Student: What surface does this minibinder cover on its target, a P27 family phage terminase small subunit from an unclassified Pseudarthrobacter?

Target sequence: MTKVRAPSGLNARGKAFWALITEGFELDSAELEVLKEACRTLDEIDALKAAADEHGPMVKGSTGQLVVNPALLEVRQARAAFERMVKALALPSEDDEHQTAAERSISEDASKAAQARWGKRASGG

Starting binder: SRAGRRLTPEEARAFYERETGRRFEGTREYERILRMIVRLINARPDPSEEEREALLQAMVDLVLAQ

Modelled complex:
Amino acid sequence: MTKVRAPSGLNARGKAFWALITEGFELDSAELEVLKEACRTLDEIDALKAAADEHGPMVKGSTGQLVVNPALLEVRQARAAFERMVKALALPSEDDEHQTAAERSISEDASKAAQARWGKRASGG
Amino acid sequence: SRAGRRLTPEEARAFYERETGRRFEGTREYERILRMIVRLINARPDPSEEEREALLQAMVDLVLAQ
């Protein structure tokens, strides 16, 4: 079996997050799809911030009046989506050992896979 | 130098404050996110400086999503 490869088209942030998660956890294919979207969302956040920097925080609306740059509004939504995707991966913290995966996630397969992977996290040790 | 093999929570907080210009408020959610990212970075055997920064940027985005 070859190693899990990062999706094509990721920039530095997406690639680093992909590496962080895939080197620290064993993910099934459904979890890898969620991770792929999370990594792309990080790169999207960077692109939206760059667009906002290019045009500034206020741009002309259709009537010529200044409005908040839509890219800034998109950044907020992209960050919220990123957080939801990270939570969906059920990445445990110290609090997660006290609160089981059943309290965080409803997906039975994802919960079992995440718990098993956390228990085998020290595979490189 | 590159001898710092472990990232401290103080370093991660300082990164957040430099990147955002905001104080790290220390709420329960902010601390959970910070500790998660620091722990994950430190679990890797030898991350490059570029990888460390990209992961700290992910922490910043998670905190700002709150």
């Amino acid at each position: 079996m070859t190693k899990v490869r990062a999706p094509s088209g990721l920039n530095a942030r997406g690639k680093a997050f992909w590496a962080l998660i895939t080197e620290g956890f064993e993910l099934d294919s459904a979890e890898l799809e969620v991770l792929k979207e999370a990594c792309r969302t990080l790169d999207e956040i960077d692109a939206l911030k760059a667009a906002a920097d290019e045009h500034g925080p206020m741009v002309k609306g259709s009537t010529g009046q200044l409005v908040v740059n839509p890219a800034l509004l998109e950044v907020r939504q992209a960050r919220a989506a990123f957080e939801r995707m990270v939570k969906a991966l059920a990445l445990p913290s110290e609090d997660d050992e006290h609160q089981t995966a059943a309290e965080r996630s409803i997906s039975e397969d994802a919960s079992k896979a995440a718990q098993a992977r956390w228990g085998k996290r020290a595979s490189g040790g | 130098s590159r001898a710092g093999r472990r990232l401290t929570p103080e370093e991660a907080r300082a990164f957040y404050e430099r990147e955002t210009g905001r104080r790290f408020e220390g709420t329960r959610e902010y601390e959970r996110i910070l500790r998660m990212i620091v722990r994950l970075i430190n679990a890797r055997p030898d991350p490059s400086e570029e990888e460390r920064e990209a992961l700290l940027q992910a922490m910043v985005d998670l905190v700002l999503a709150q």

Tutor: It covers a mostly helical patch. The target's Ala16, Phe17, Leu20, Phe25, Leu42, Phe82 and Val86 offer nonpolar surface, with charged Arg13, Glu23, Arg79 and Glu83 alongside. The binder meets it mainly through its third helix, joined by the second helix and the following loop. Every structure and binding outcome here is a computational prediction, not a measurement.

Student: Each mutant is compared with the baseline, the best design so far. What about valine in place of the binder's Leu64, which rests against the target's Arg79 from helix 3?

Tutor: It is expected to hurt badly, and the binder has no reliable placement. Valine may be too short to cover the nonpolar stem of Arg79, and it also suits helices less well.

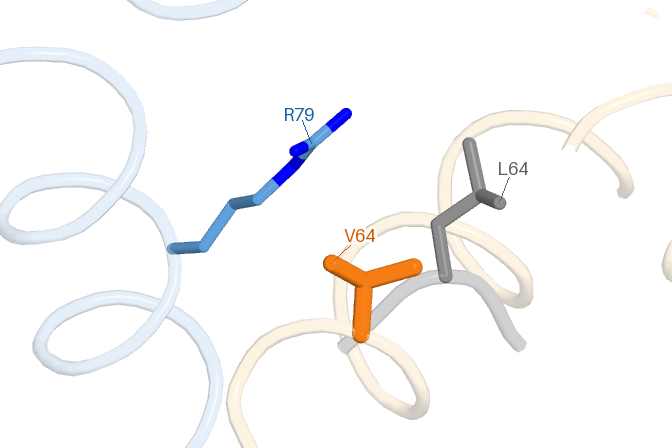
Valine in place of Leu64 near the target's Arg79, with the old side chain gray, the new one orange and target residues blue. These views use one predicted model apiece and draw its polar contacts as dashes; the text counts only contacts that most of the models share.

Student: And proline in place of Arg2, with isoleucine in place of Pro47? Both are loop positions without a consistent target contact.

Tutor: This mutant comes out ahead in the prediction and becomes the baseline. Neither new residue holds a contact either. Elsewhere, the binder's Arg32 gains the target's Asp95 and its Glu51 gains Ala16, while its Arg44 leaves Leu20. The effect may be indirect, and neither edit can be credited alone.

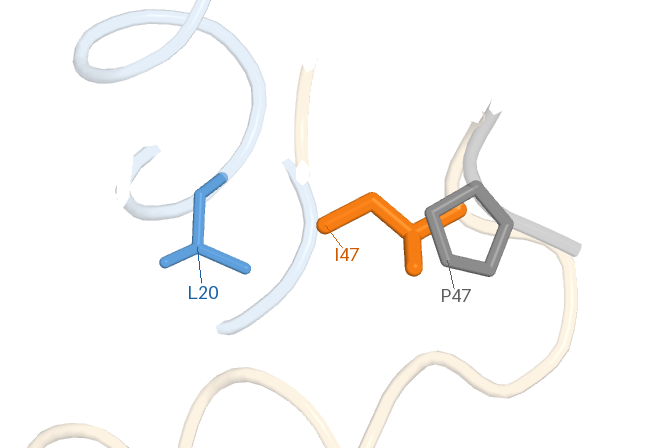
Isoleucine in place of Pro47, with the target's Leu20.

Student: What does threonine in place of Arg32 do? That helix 2 arginine now lies against the target's Asp95.

Tutor: Predicted binding is sharply reduced. Threonine makes no lasting contact and the binder shifts, losing the contact from its Met36 to the target's Leu91 and a backbone hydrogen bond from its Gln57 to Arg13. A long, positive side chain may suit these acidic surroundings better than a short, branched one.

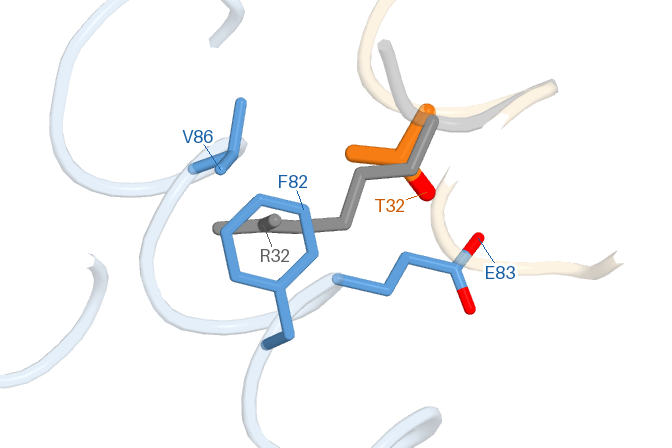
Threonine in place of Arg32, with the target's Phe82, Glu83 and Val86.

Student: Take asparagine in place of Arg35 and isoleucine in place of Arg44. Arg35, in helix 2, grazes the target's Glu94 and Asp95, and Arg44, in the loop, forms a salt bridge with Glu23.

Tutor: The pair is predicted to be very damaging, leaving the binder's position uncertain. Both edits remove positive charge beside target acids, a plausible cause, though their shares can't be separated.

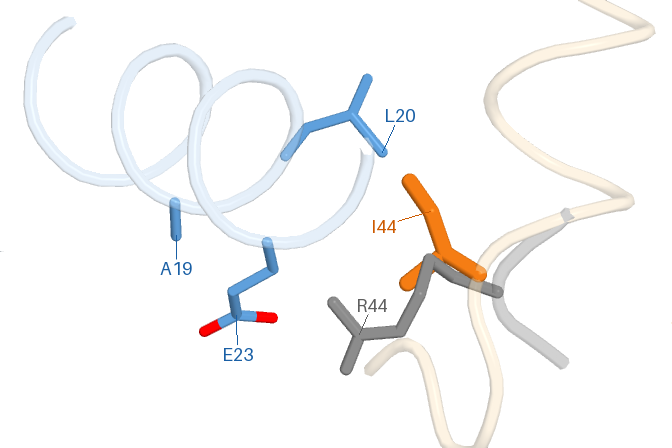
Isoleucine in place of Arg44, with the target's Ala19, Leu20 and Glu23.

Student: How about valine in place of Ala58, which touches the target's Leu42 and Phe82 from helix 3?

Tutor: It is predicted to stabilize the complex, and is carried forward. Val58 keeps those contacts and reaches Phe17, probably filling nonpolar space that alanine leaves empty. The binder's Arg44 regains Leu20 and its Gln57 settles against Arg13, while its Leu55 loses Phe17. Arg32 also leaves Asp95, so that contact is evidently dispensable here.

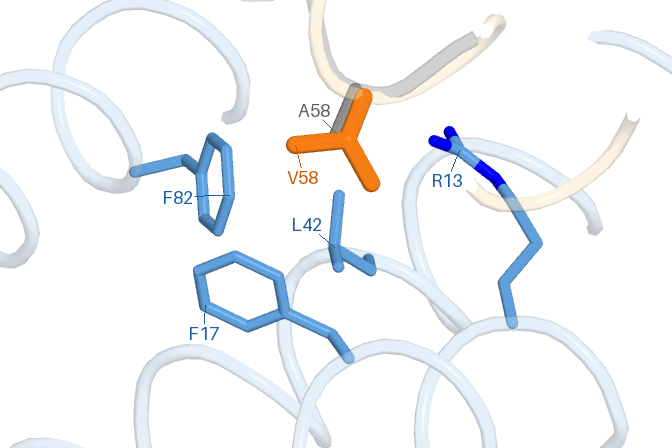
Valine in place of Ala58, with the target's Arg13, Phe17, Leu42 and Phe82.

Student: And valine in place of Ile41, a helix 2 residue that just brushes the target's Leu20?

Tutor: Predicted binding is essentially unchanged, and the baseline keeps isoleucine. Valine brushes Leu20 too, although the binder's Arg44 loses Leu20 and its Glu51 loses Ala16. So marginal a contact seems to accommodate a slightly smaller side chain.

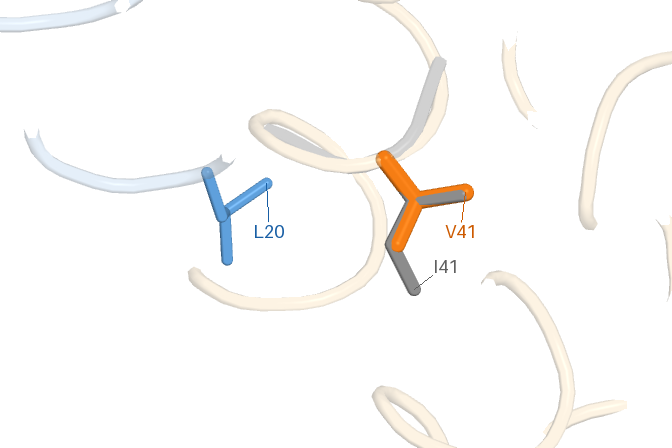
Valine in place of Ile41, with the target's Leu20.

Student: What about tryptophan in place of Asp61 and lysine in place of Gln66? Asp61, in helix 3, forms salt bridges with the target's Arg13 and Arg79, and the terminal Gln66 hydrogen-bonds to Glu83.

Tutor: This mutant falls far behind in the prediction, with no dependable binding arrangement. A bulky, neutral ring cannot replace an acid between arginines, which makes tryptophan the likelier cause, but the lysine may contribute.

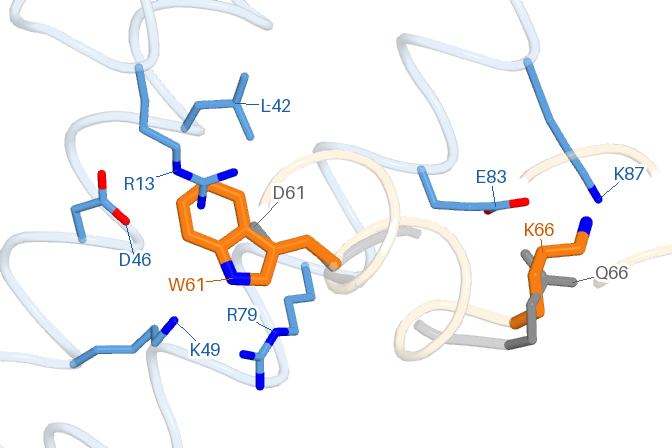
Tryptophan in place of Asp61 and lysine in place of Gln66, with target residues including Arg13, Arg79 and Glu83.

Student: Consider phenylalanine in place of Leu55, which sits in helix 3 against the target's Ala16 and Leu20.

Tutor: That is predicted to destabilize the complex severely. The ring keeps Leu20 but loses Ala16, and the binder shifts, parting its Glu51 from Ala16 and its Ala54 from Arg13. Both side chains are hydrophobic, so shape is the likely problem.

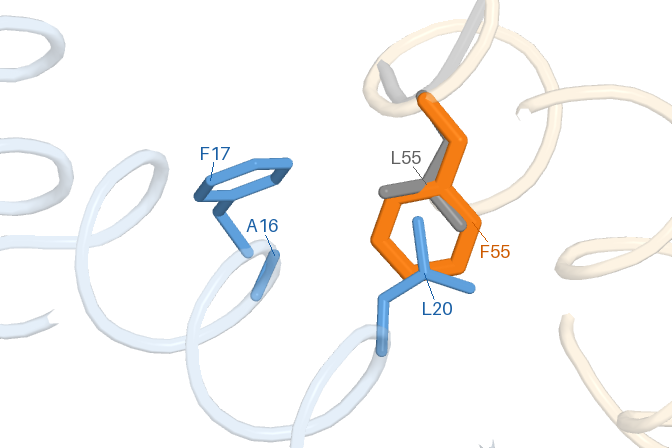
Phenylalanine in place of Leu55, with the target's Ala16, Phe17 and Leu20.

Student: What happens with tryptophan in place of Arg44 and valine in place of Glu51? Arg44 lies along the target's Leu20 and pairs with Glu23, while Glu51, in helix 3, touches Ala16.

Tutor: Together they are expected to hurt greatly, and no trustworthy complex emerges. Tryptophan cannot form the salt bridge, and valine has less reach than glutamate. Either could be responsible.

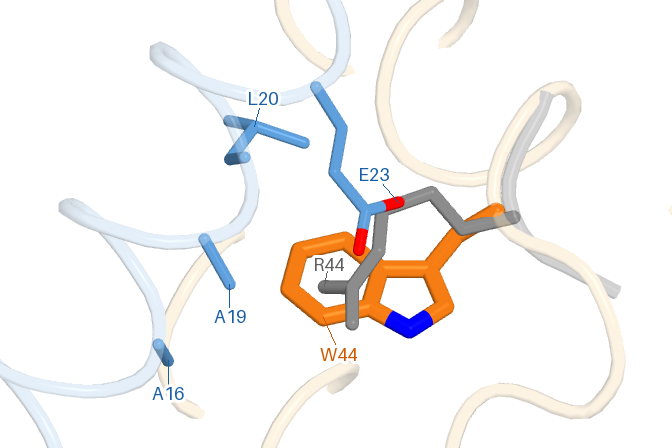
Tryptophan in place of Arg44, with the target's Ala16, Ala19, Leu20 and Glu23.

Student: And aspartate in place of Glu29, with threonine in place of Asp61? Glu29, in helix 2, has no regular target partner, while Asp61 bridges the target's Arg13 and Arg79.

Tutor: Predicted binding is much reduced. The binder adopts a different pose, in which neither new residue keeps a target contact. Threonine is small, so lost charge is a likelier explanation than crowding, although the edit at 29 may share the blame.

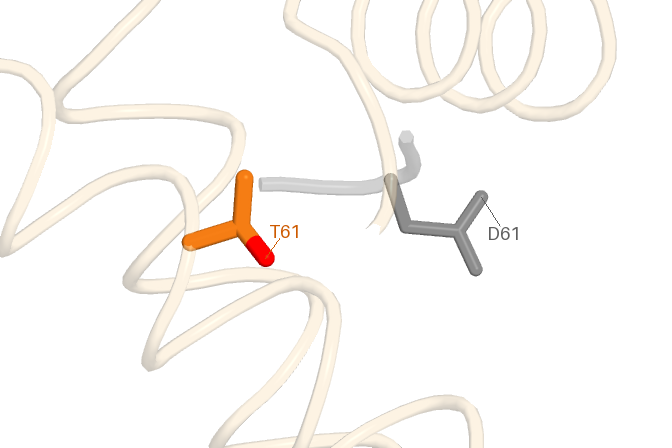
Threonine in place of Asp61, with no target residue near enough to be drawn.

Student: What about glutamine in place of Val58, which nestles among the target's Phe17, Leu42 and Phe82?

Tutor: The prediction puts it far behind and cannot place the binder with confidence. A longer, polar side chain probably fits this nonpolar hollow poorly, with little to satisfy its amide. Valine leads among the residues tried here.

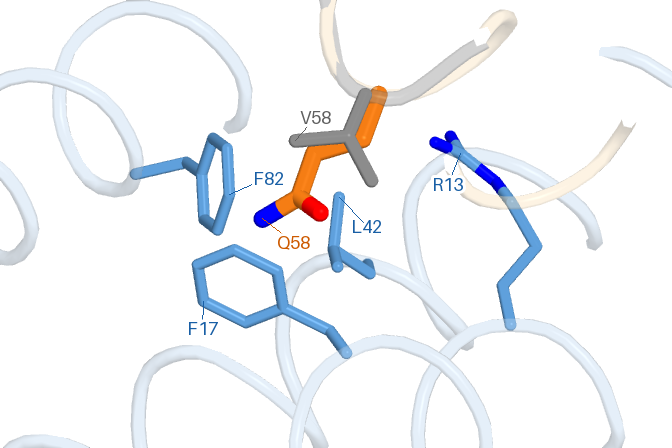
Glutamine in place of Val58, with the target's Arg13, Phe17, Leu42 and Phe82.

Student: And glutamine in place of Leu64, the residue against the target's Arg79?

Tutor: It is predicted to be highly damaging. Glutamine still touches Arg79, but the binder shifts and its Glu51 loses Ala16. Taken with the valine result, this suggests that the position needs both reach and nonpolar bulk.

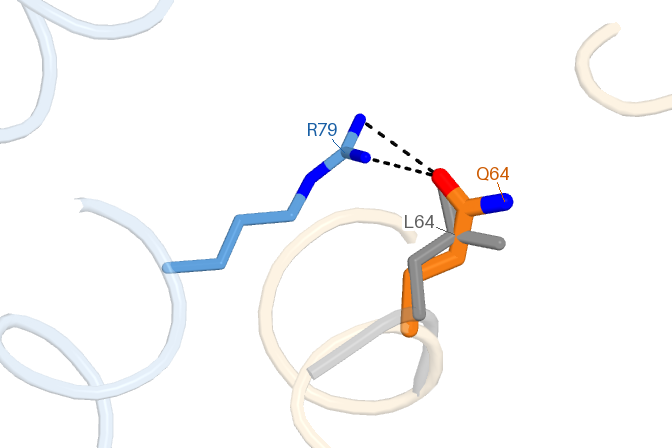
Glutamine in place of Leu64, with the target's Arg79.

Student: How does alanine in place of Glu51 fare? The glutamate leans on the target's Ala16.

Tutor: It comes out behind in the prediction, though less drastically. Alanine only skims Ala16, and the binder's Leu55 regains Phe17 without making up the difference. The longer side chain may give useful cover, although Ala16 offers it no charge to pair with.

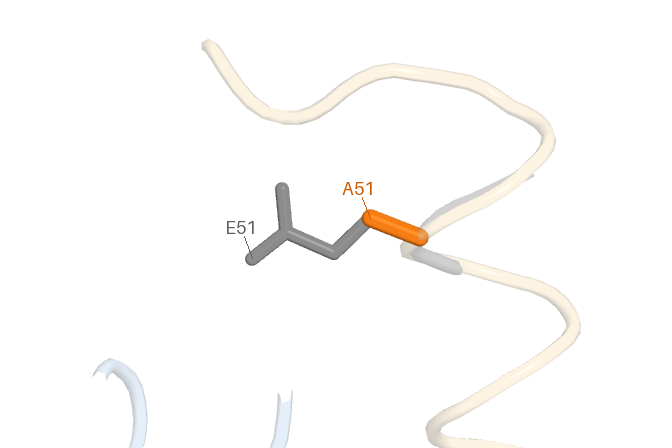
Alanine in place of Glu51, with no target residue near enough to be drawn.

Student: What about tyrosine in place of Arg44, which contacts the target's Leu20 and forms the salt bridge with Glu23?

Tutor: Predicted binding is greatly reduced, and the binder finds no convincing position. This edit comes alone, so it shows what the mutants with isoleucine and tryptophan could only suggest. Arginine seems to suit the spot by laying its stem on Leu20 and presenting its charge to Glu23.

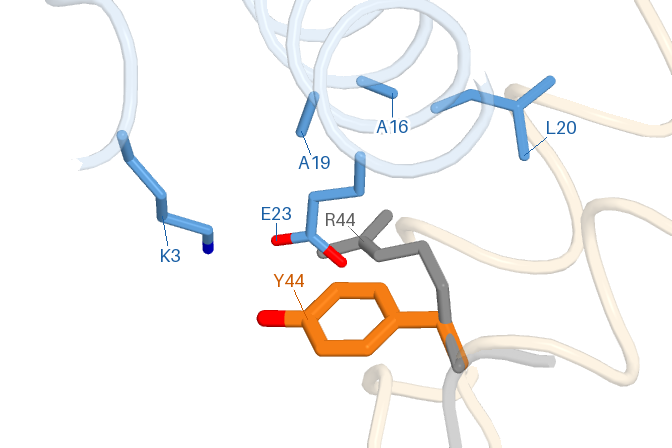
Tyrosine in place of Arg44, with target residues including Ala19, Leu20 and Glu23.

Student: And tryptophan in place of Phe24, a loop residue with no persistent target contact?

Tutor: It is predicted to be advantageous and joins the baseline. Tryptophan holds no target contact either, so the interface doesn't explain the gain. The larger ring might support the binder's own fold, but that is conjecture.

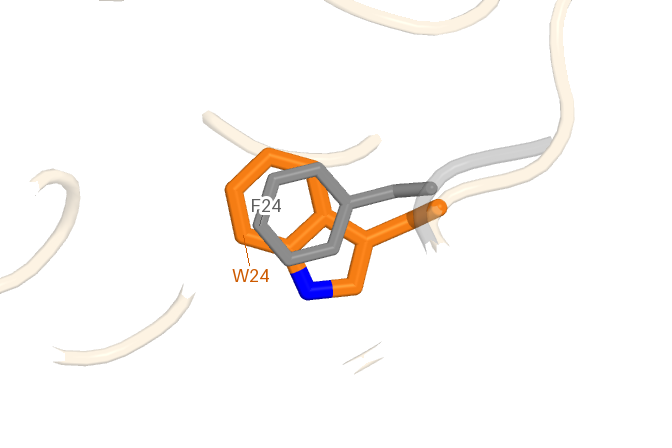
Tryptophan in place of Phe24, with no target residue near enough to be drawn.

Student: Take alanine in place of Leu40 and glutamate in place of Leu64. Leu40, in helix 2, touches the target's Leu20 and Phe25, and Leu64 touches Arg79.

Tutor: The combination is predicted to destabilize the complex considerably. Ala40 keeps Leu20 but loses Phe25, while Glu64 still lies against Arg79 without forming a salt bridge. Each edit gives up nonpolar surface, and either could account for the decline.

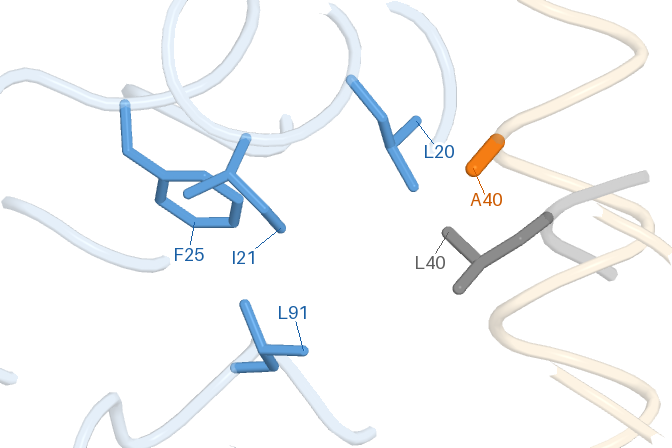
Alanine in place of Leu40, with the target's Leu20, Ile21, Phe25 and Leu91.

Student: What does valine in place of Leu62 do? That helix 3 leucine meets the target's Phe82, Glu83 and Val86.

Tutor: It is expected to hurt substantially. Valine retains only Phe82, apparently lacking the length to reach Glu83 and Val86.

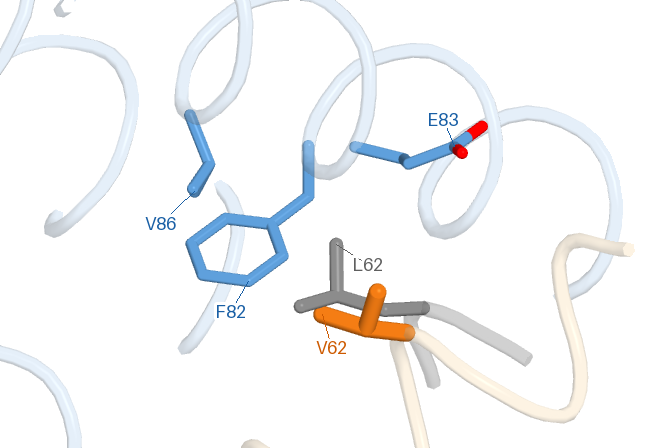
Valine in place of Leu62, with the target's Phe82, Glu83 and Val86.

Student: And isoleucine in place of Leu64, against the target's Arg79?

Tutor: It is predicted to be tolerated, with no clear gain, so leucine stays. Isoleucine keeps the Arg79 contact. The binder's Gln66 gains a hydrogen bond to Glu83, and its Asp61 loses touch with Ile45. Isoleucine branches as valine does, so valine's trouble is more plausibly size than branching.

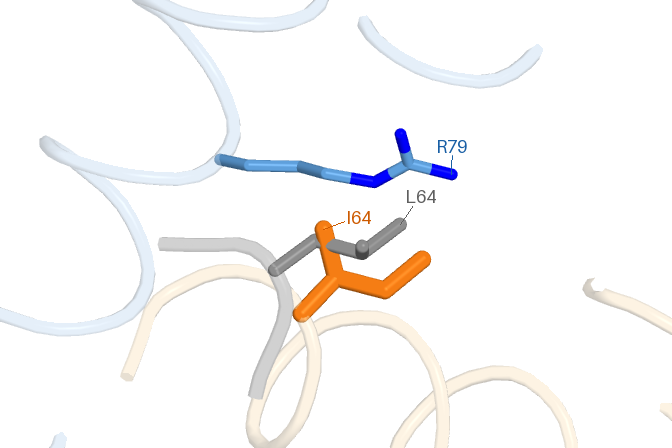
Isoleucine in place of Leu64, with the target's Arg79.

Student: Which design is best overall?

Tutor: The one carrying Pro2, Trp24, Ile47 and Val58. It comes out far ahead of the start in the prediction, with a confidently modelled interface.

Final binder: SPAGRRLTPEEARAFYERETGRRWEGTREYERILRMIVRLINARPDISEEEREALLQVMVDLVLAQ

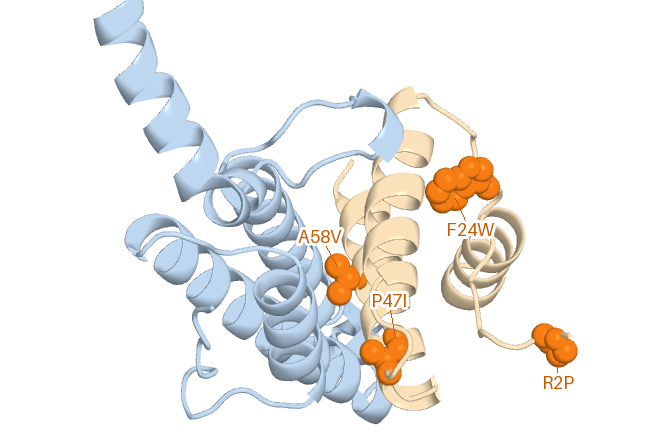
The whole final complex, with the target pale blue, the binder pale orange and side chains that differ from the start as orange spheres.

Student: So what does this target want from a binder?

Tutor: The predictions favor closely fitted nonpolar side chains along helix 3: valine at 58 among the target's Phe17, Leu42 and Phe82, leucine at 55 over Ala16 and Leu20, leucine at 62 reaching Val86, and leucine or isoleucine at 64 against Arg79. They also favor arginine at 44 facing the target's Glu23, and keeping the binder's Arg32 and Glu51. Aspartate at 61 between the target's Arg13 and Arg79, leucine at 40 against Phe25 and arginine at 35 near Asp95 look worth keeping too, though these are only ever changed in paired edits.

The predictions argue against aromatic rings at 44 or 55, polar side chains at 58 or 64, and shortening 62 or 64 to valine.